Shaping a minibinder against an N-acetyltransferase

Our target is an N-acetyltransferase family protein from Corticibacter populi. The site is the edge of a β-sheet, together with the helix beside it. The structures and outcomes here are computed rather than measured, so take every effect on binding as a prediction.

Here is the target: MIPCNAEAHGDAVLEIFNDAIANTTASYDERLHTEESIRRWFDAKQGAGCPVIAAIDTTSGELLGFAAYGPFRTQSGYRLTVEHSVYVHQRQRGKGLGRALLQRLLELARAQGLHLMVGVIDMANQPSIALHAQLGFSHAGTLRQAGAKFGRWLDVGFFQYLLDQDEAPRPAPANP

And here is our 63-residue starting binder: MKRRKIELVVPITLKNDKSGERLHVQLIINFYMNEDGEVEDLDEKSEKEIERLRELRRRLERR

A model of the two together, with the target as the first chain:
């Protein structure tokens, strides 16, 4: 269960998420979400201690977009590395909201003591590449044809942002 | 130019690395976005919320 945003905006979250699946390469999923699968997605973020943030127009109450990060990989050596996802309502794209959401994710990840944020981007998506560069992400590498969607191969770029300058990783938490 | 006030609802978890102790915090952050897509300064309440988060992390880590 997530904070009240997901429960209050479940239909809007579903609309935004499924538009990204059906019409963009912001998600590499090919199966649409249901109310149940969306709830599981939120539950997984909460279980990992990672936020899902929702952007709401205060005048209309409309959900404009949402964003999150979660574990980059499951092995404990990756515990300080997260991968982000940013989803903006189709009518709100191109208006700076994606940048605003990603900036907030970087601040939150830093506040959580995380070390590295990863963006995984379709290399054909030049606006997203430019946005990440403007925010200070570096291109770390490209896996050619690592993704597939819309009947074509996708070259998948990995972009990184180091959230601190620590010379050594913080130790793993003491025994739970 | 017409601008929009946007609210972010932010649940976040802070953790003491030594003890494993966790603190769950929910922040409400507001900002304005103009018609050109530029984010204007956070309002004063939101700036205080972010500073509170930083202080809570420092206090948790000192324990």
């Amino acid at each position: 269960m997530i904070p009240c945003n997901a429960e209050a905006h479940g239909d809007a979250v579903l609309e935004i998420f499924n538009d990204a699946i059906a019409n963009t390469t912001a998600s590499y999923d090919e199966r649409l979400h249901t109310e149940e699968s969306i709830r599981r997605w939120f539950d997984a973020k909460q279980g990992a201690g990672c936020p899902v943030i929702a952007a709401i127009d205060t005048t209309s109450g409309e959900l404009l977009g949402f964003a999150a990060y979660g574990p980059f990989r499951t092995q404990s050596g990756y515990r300080l590395t997260v991968e982000h996802s940013v989803y903006v309502h189709q009518r709100q794209r191109g208006k700076g909201l994606g940048r605003a959401l990603l900036q907030r994710l970087l601040e939150l990840a830093r506040a959580q003591g995380l070390h590295l944020m990863v963006g995984v981007i379709d290399m054909a998506n030049q606006p997203s590449i430019a946005l990440h560069a403007q925010l200070g992400f570096s291109h770390a590498g490209t896996l050619r044809q690592a993704g597939a969607k819309f009947g074509r191969w996708l070259d998948v770029g990995f972009f990184q942002y180091l959230l601190d300058q620590d010379e050594a990783p913080r130790p793993a938490p003491a025994n739970p | 130019m017409k601008r929009r006030k946007i609210e972010l609802v932010v649940p976040i978890t802070l953790k003491n690395d030594k003890s494993g102790e966790r603190l769950h915090v929910q922040l409400i952050i507001n900002f304005y976005m103009n018609e050109d897509g530029e984010v204007e300064d956070l309002d004063e309440k939101s700036e205080k919320e972010i500073e509170r988060l930083r202080e809570l992390r420092r206090r948790l880590e000192r324990r």

The binder's first strand pairs with the target strand around A54 and I56, while its other strands and its helix face the target helix bearing A100, R104 and L108. We mutate only the binder, always building on the current lead, which at first is this starting design.

Mutant 1. We change I to E at position 6, L to A at 8 and S to D at 19. I6 rests on target A55 and L64, L8 lies against target A55 and R104, and S19 grazes target A174. Predicted association is strongly disfavored relative to the current lead. The model cannot place this binder reliably, plausibly because a charge and a shortened side chain spoil the strand's nonpolar face.

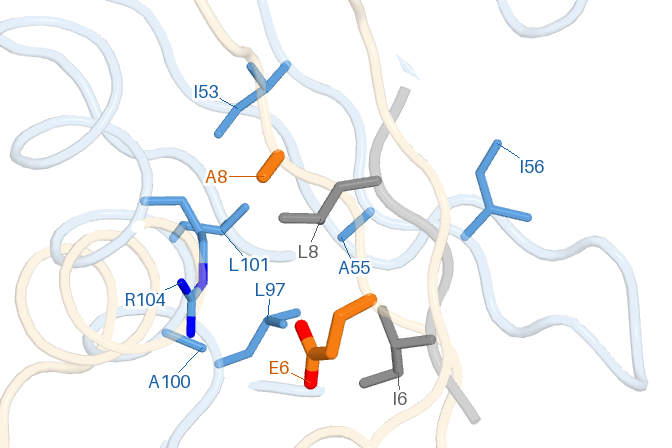
I to E at 6 and L to A at 8, overlaid on the earlier pose near target A55 and R104, with old side chains gray, new ones orange and target residues blue. The close-ups each come from a single predicted structure, whose polar contacts are dashed; the discussion ignores those that don't recur across predictions.

Mutant 2. We change D to E at position 17, M to E at 33 and I to M at 50. D17 forms a salt bridge with target R170, M33 contacts target G96 and L97, and I50 brushes target R104 and E107. The predicted outcome is a gain in binding, and this becomes the current lead. E17 gives up its bridge, but E33 forms one with target K95, and M50 settles against target E107. Those new contacts may outweigh the loss.

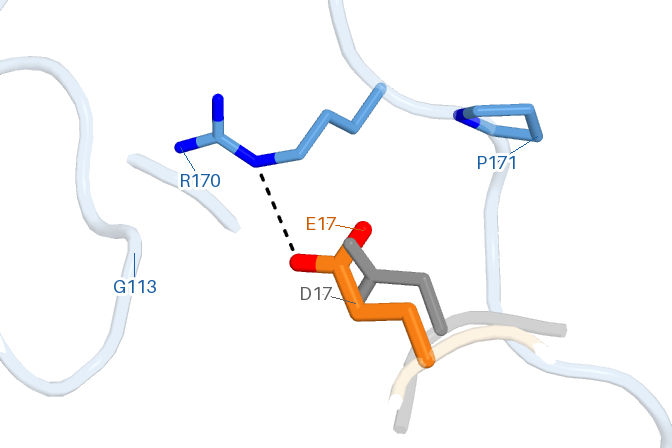
D to E at 17, with target R170 and P171.

Mutant 3. We change P to S at position 11, E to M at 33 and D to F at 41. P11 touches target P3, E33 pairs with target K95, and D41 grazes target R99. By the model's reckoning, this is a much weaker binder than the current lead. S11 adds a backbone hydrogen bond with target V52, but F41 finds little to hold and M33 forfeits the salt bridge, a possible cause.

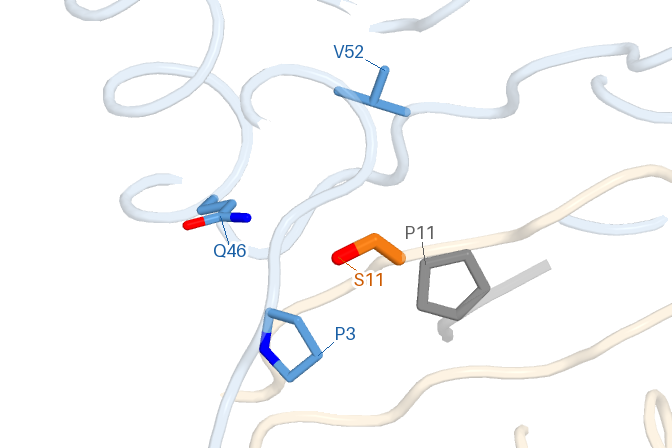
P to S at 11, with target P3, Q46 and V52.

Mutant 4. We change E to M at position 33, V to I at 39 and L to F at 53. E33 pairs with target K95, V39 hydrogen-bonds through its backbone to target K95 and R99, and L53 touches target A111. Predicted binding falls far short of the current lead. F53 keeps its contact, while I39 loses those bonds and meets target A100 instead. Removing E33 again accompanies a large drop, though it is never the only change.

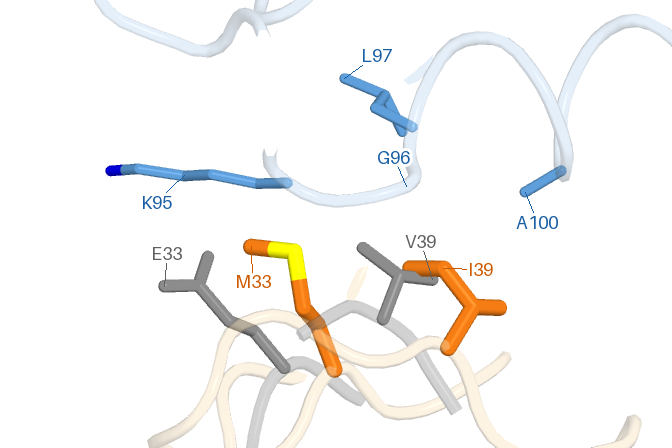
V to I at 39 and E to M at 33, with target K95, G96, L97 and A100.

Mutant 5. We change K to S at position 5, E to Y at 7 and L to Y at 42. K5 and E7 pair through the backbone with target T58 and I56, respectively, and L42 leans on target R104. Modelled association is disfavored relative to the current lead. The strand pairing survives and Y7 touches more of the target, but Y42 loses hold of it. That loss may outweigh the extra surface.

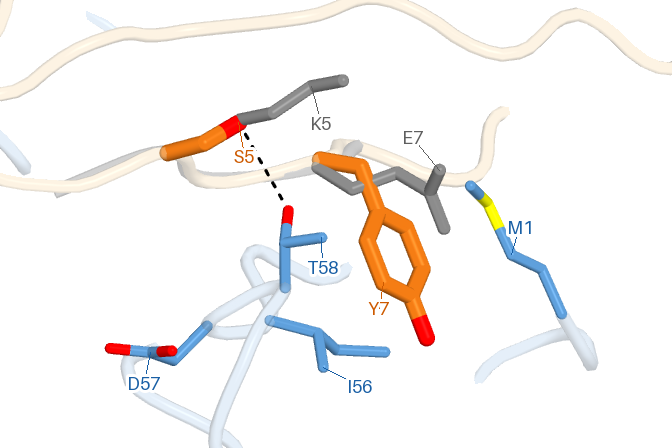
E to Y at 7 and K to S at 5, with target M1, I56 and T58.

Mutant 6. We change R to K at position 4, V to L at 39 and L to D at 42. R4 bonds with target D57 and Q92, V39 lies along target K95 to L97, and L42 touches target R104. The computed outcome is a large loss of binding. No dependable complex emerges, so we can only speculate: lysine keeps the charge but lacks arginine's broad hydrogen-bonding group, and leucine may fit poorly at 39.

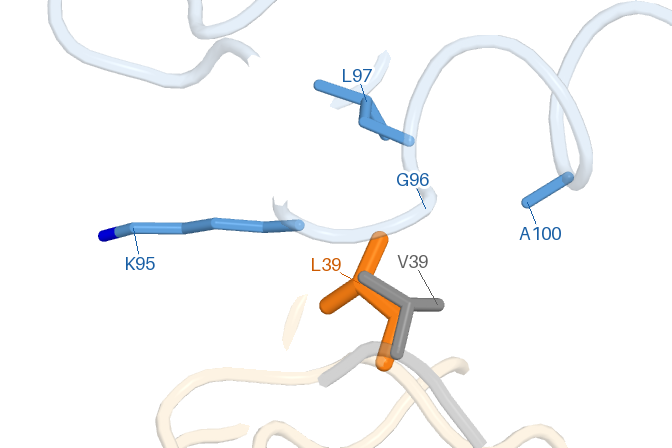
V to L at 39, with target K95, G96, L97 and A100.

Mutant 7. We change I to H at position 6, L to A at 42 and R to D at 57. I6 contacts target A55 and L64, L42 meets target R104, and R57 hydrogen-bonds to the backbone of target R110. The model rates this binder far weaker than the current lead. Its placement is uncertain, perhaps because two nonpolar contacts are undermined and aspartate cannot donate arginine's hydrogen bond.

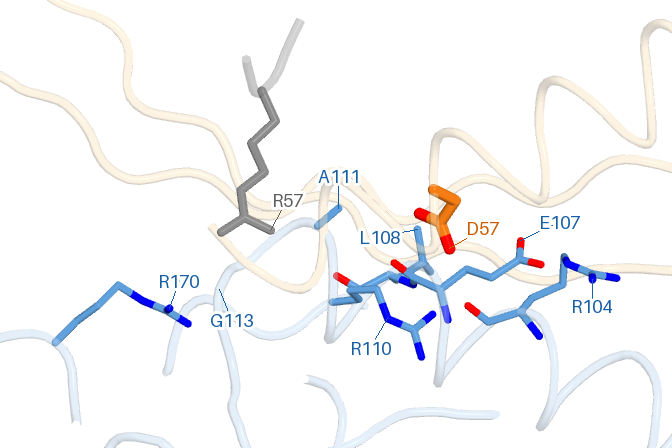
R to D at 57, overlaid on the earlier pose near target R110, A111 and R170.

Mutant 8. We change P to S at position 11, I to F at 29 and D to K at 43. P11 touches target P3, while I29 and D43 make no lasting target contact. Predicted binding outperforms the current lead, and we keep all three mutations. S11 bonds with target C4 and V52, F29 lies against target R104, and K43 stays clear. Serine has the backbone NH that proline lacks, and aromatic rings suit arginine, so both may help. Serine did not rescue mutant 3, however.

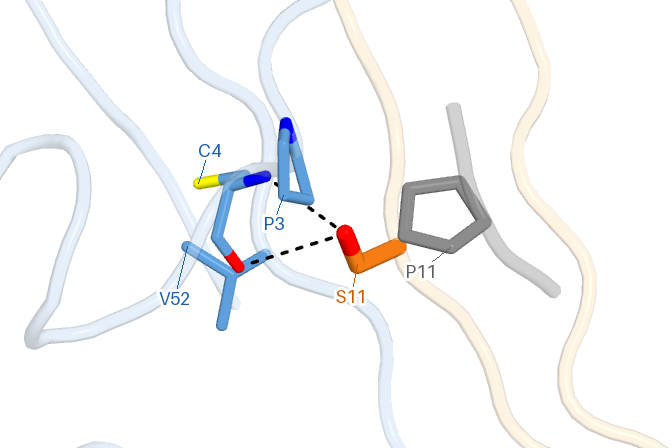
P to S at 11, with target P3, C4 and V52.

Mutant 9. We change L to Q at position 8, F to W at 31 and M to R at 50. L8 nestles among target I53, A55 and L101, F31 covers target A100, and M50 touches target E107 and L108. Association is predicted to be heavily disfavored against the current lead. Q8 bonds to target R104 and R50 pairs with target E107, but the binder shifts and loses its pairing with target V52. A polar Q8 or bulky W31 may disturb the nonpolar fit.

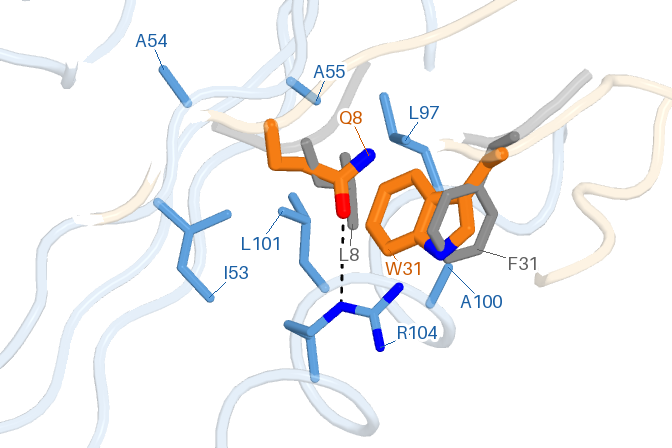
L to Q at 8 and F to W at 31, with target I53, A55, A100, L101 and R104.

Mutant 10. We change S to D at position 11, I to L at 12 and F to Y at 29. S11 bonds with target C4 and V52, I12 contacts target P51 and Q112, and F29 meets target R104. The result is a steep predicted loss of binding. Most contacts persist, with L12 trading target Q112 for C50, so they offer little explanation.

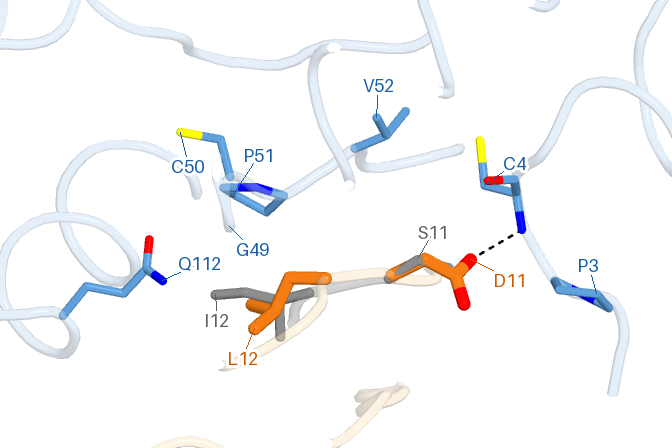
S to D at 11 and I to L at 12, with target C4, C50, P51, V52 and Q112.

Mutant 11. We change L to Q at position 8, E to K at 38 and R to P at 57. L8 sits among target I53, A55 and L101, E38 skims the target around K95, and R57 bonds to the backbone of target A111 and Q112. The model judges this a much weaker binder than the current lead. Q8 makes new hydrogen bonds, but burying its amide is probably costly. P57 loses target contact and may distort the binder's helix.

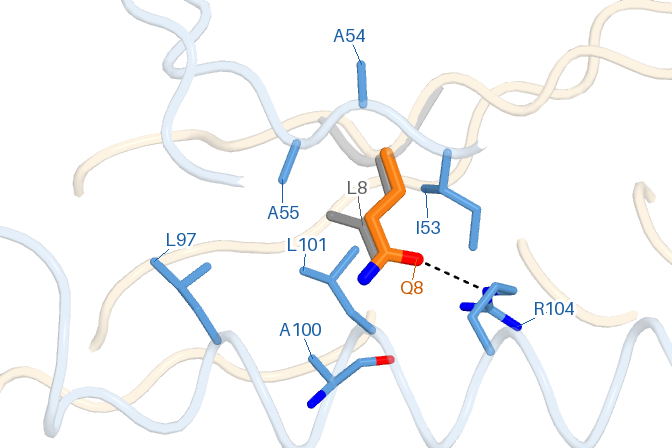
L to Q at 8, with target I53, A100, L101 and R104.

Mutant 12. We change V to E at position 9, L to Q at 14 and V to Q at 39. V9 pairs with target A54, L14 brushes target Q112, and V39 pairs with target K95 and touches target L97. Computed binding underperforms the current lead. E9 preserves its pairing and Q14 remains peripheral, while Q39 only skims the target. Valine's compact shape may suit that spot better.

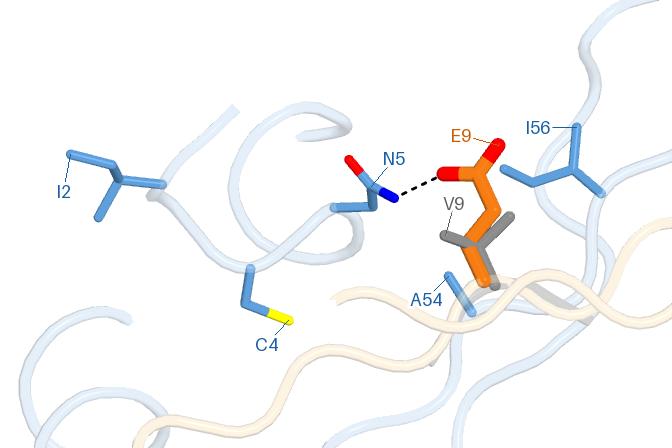
V to E at 9, with target A54 and I56.

Mutant 13. We change Q to E at position 26 and D to W at 41. Q26 touches target M1, and D41 now forms a salt bridge with target R104. Predicted association is favored over the current lead, so this mutant takes over. E26 makes only glancing contact, while W41 spreads across target A100 and R104. Its broad ring may repay the lost bridge, along with the lost bonds from binder E33 and V39 to target K95, though the two mutations are not tested separately.

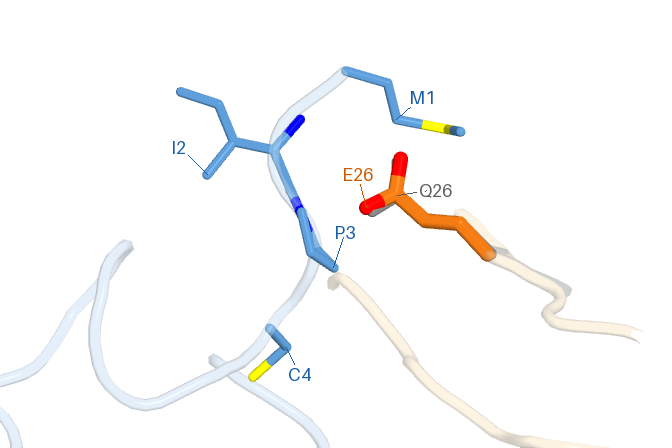
Q to E at 26, with target M1, P3 and C4.

Mutant 14. We change S to D at position 11, I to K at 12 and E to P at 26. S11 pairs with target V52, I12 lies against target C50, P51 and Q112, and E26 grazes the target's N-terminus. The predicted outcome is a major loss of binding. K12 gains hydrogen bonds to target G49 and Q112, but P26 loses contact and could disrupt the binder's second strand. As in mutant 10, replacing S11 and I12 together may also be costly.

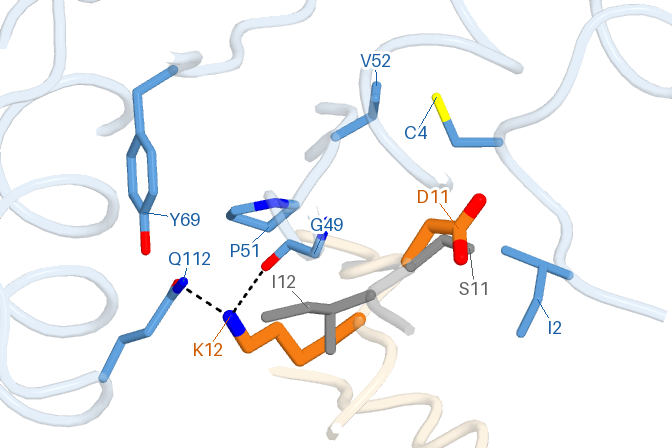
I to K at 12 and S to D at 11, with target G49, P51, V52 and Q112.

Mutant 15. We change L to K at position 27 and F to S at 29. L27 brushes target L108, and F29 rests on target R104. By the model's estimate, this binder is far weaker than the current lead. It finds no convincing position, and losing two nonpolar side chains could harm both the interface and the binder's own core.

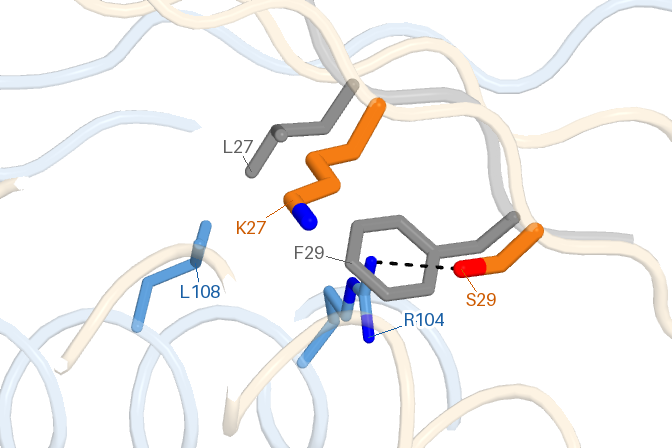
F to S at 29 and L to K at 27, with target R104 and L108.

Mutant 16. We change E to W at position 7 and I to E at 12. E7 pairs with target I56, and I12 contacts target C50, P51 and Q112. Modelled binding trails the current lead. W7 keeps the pairing and reaches target T58, but E12 retains only target P51. Since leucine and lysine also appear at 12 in poorer mutants, isoleucine's shape may matter.

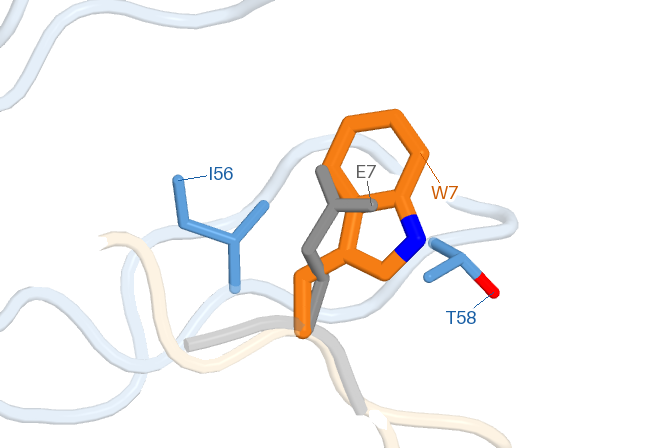
E to W at 7, with target I56 and T58.

Mutant 17. We change K to I at position 15, S to T at 46 and L to F at 53. All three touch the target only lightly: K15 at G47, S46 at R104, and L53 at L108 and A111. Predicted association is favored over the current lead, and all three mutations stay. I15 meets target G49, F53 covers target L108, A111 and Q112, and T46 remains marginal. Binder S11 and T13 also gain hydrogen bonds to target Q46. Fuller packing probably helps, although F53 did not save mutant 4.

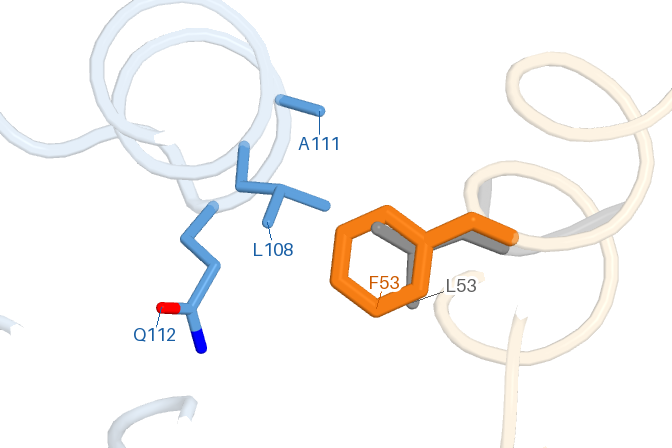
L to F at 53, with target L108, A111 and Q112.

That mutant is our best design. It combines the mutations of mutants 2, 8, 13 and 17, and its predicted binding is far better than the start's, with a confidently modelled interface.

Here is its sequence: MKRRKIELVVSITLINEKSGERLHVELIFNFYENEDGEVEWLKEKTEKEMERFRELRRRLERR

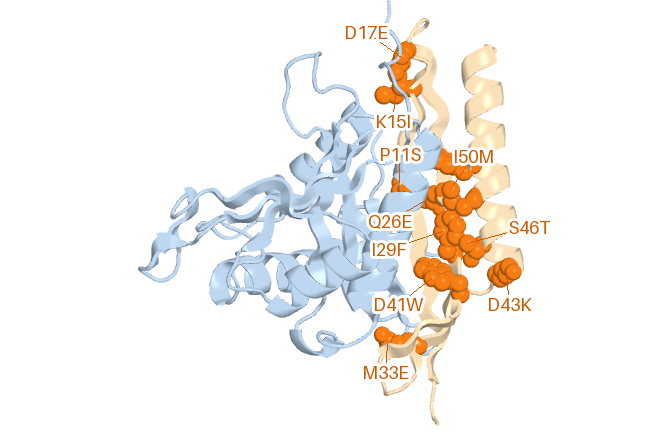
The final complex, with the target pale blue, the binder pale orange and side chains that differ from the start as orange spheres.

So what does this target want? Remembering that every mutation came with others, the predictions favor a strand whose positions 5, 7, 9 and 11 pair with target T58, I56, A54 and V52. They favor arginine at 4 for target D57, serine at 11, and aliphatic side chains at 6, 8, 10 and 12.

Against the target helix, they favor aromatic rings at binder positions 29, 31 and 41 over target A100 and R104, with M50 and F53 near target L108. Binder E33 and a compact V39 suit the region around target K95, and binder R57 bonds to the backbone at the target helix's end.

The predictions argue against polar residues at binder positions 6 and 8, replacing I12, V39 or L42, and proline at 26 or 57. A new hydrogen bond or salt bridge seldom seems to repay the loss of a good nonpolar fit.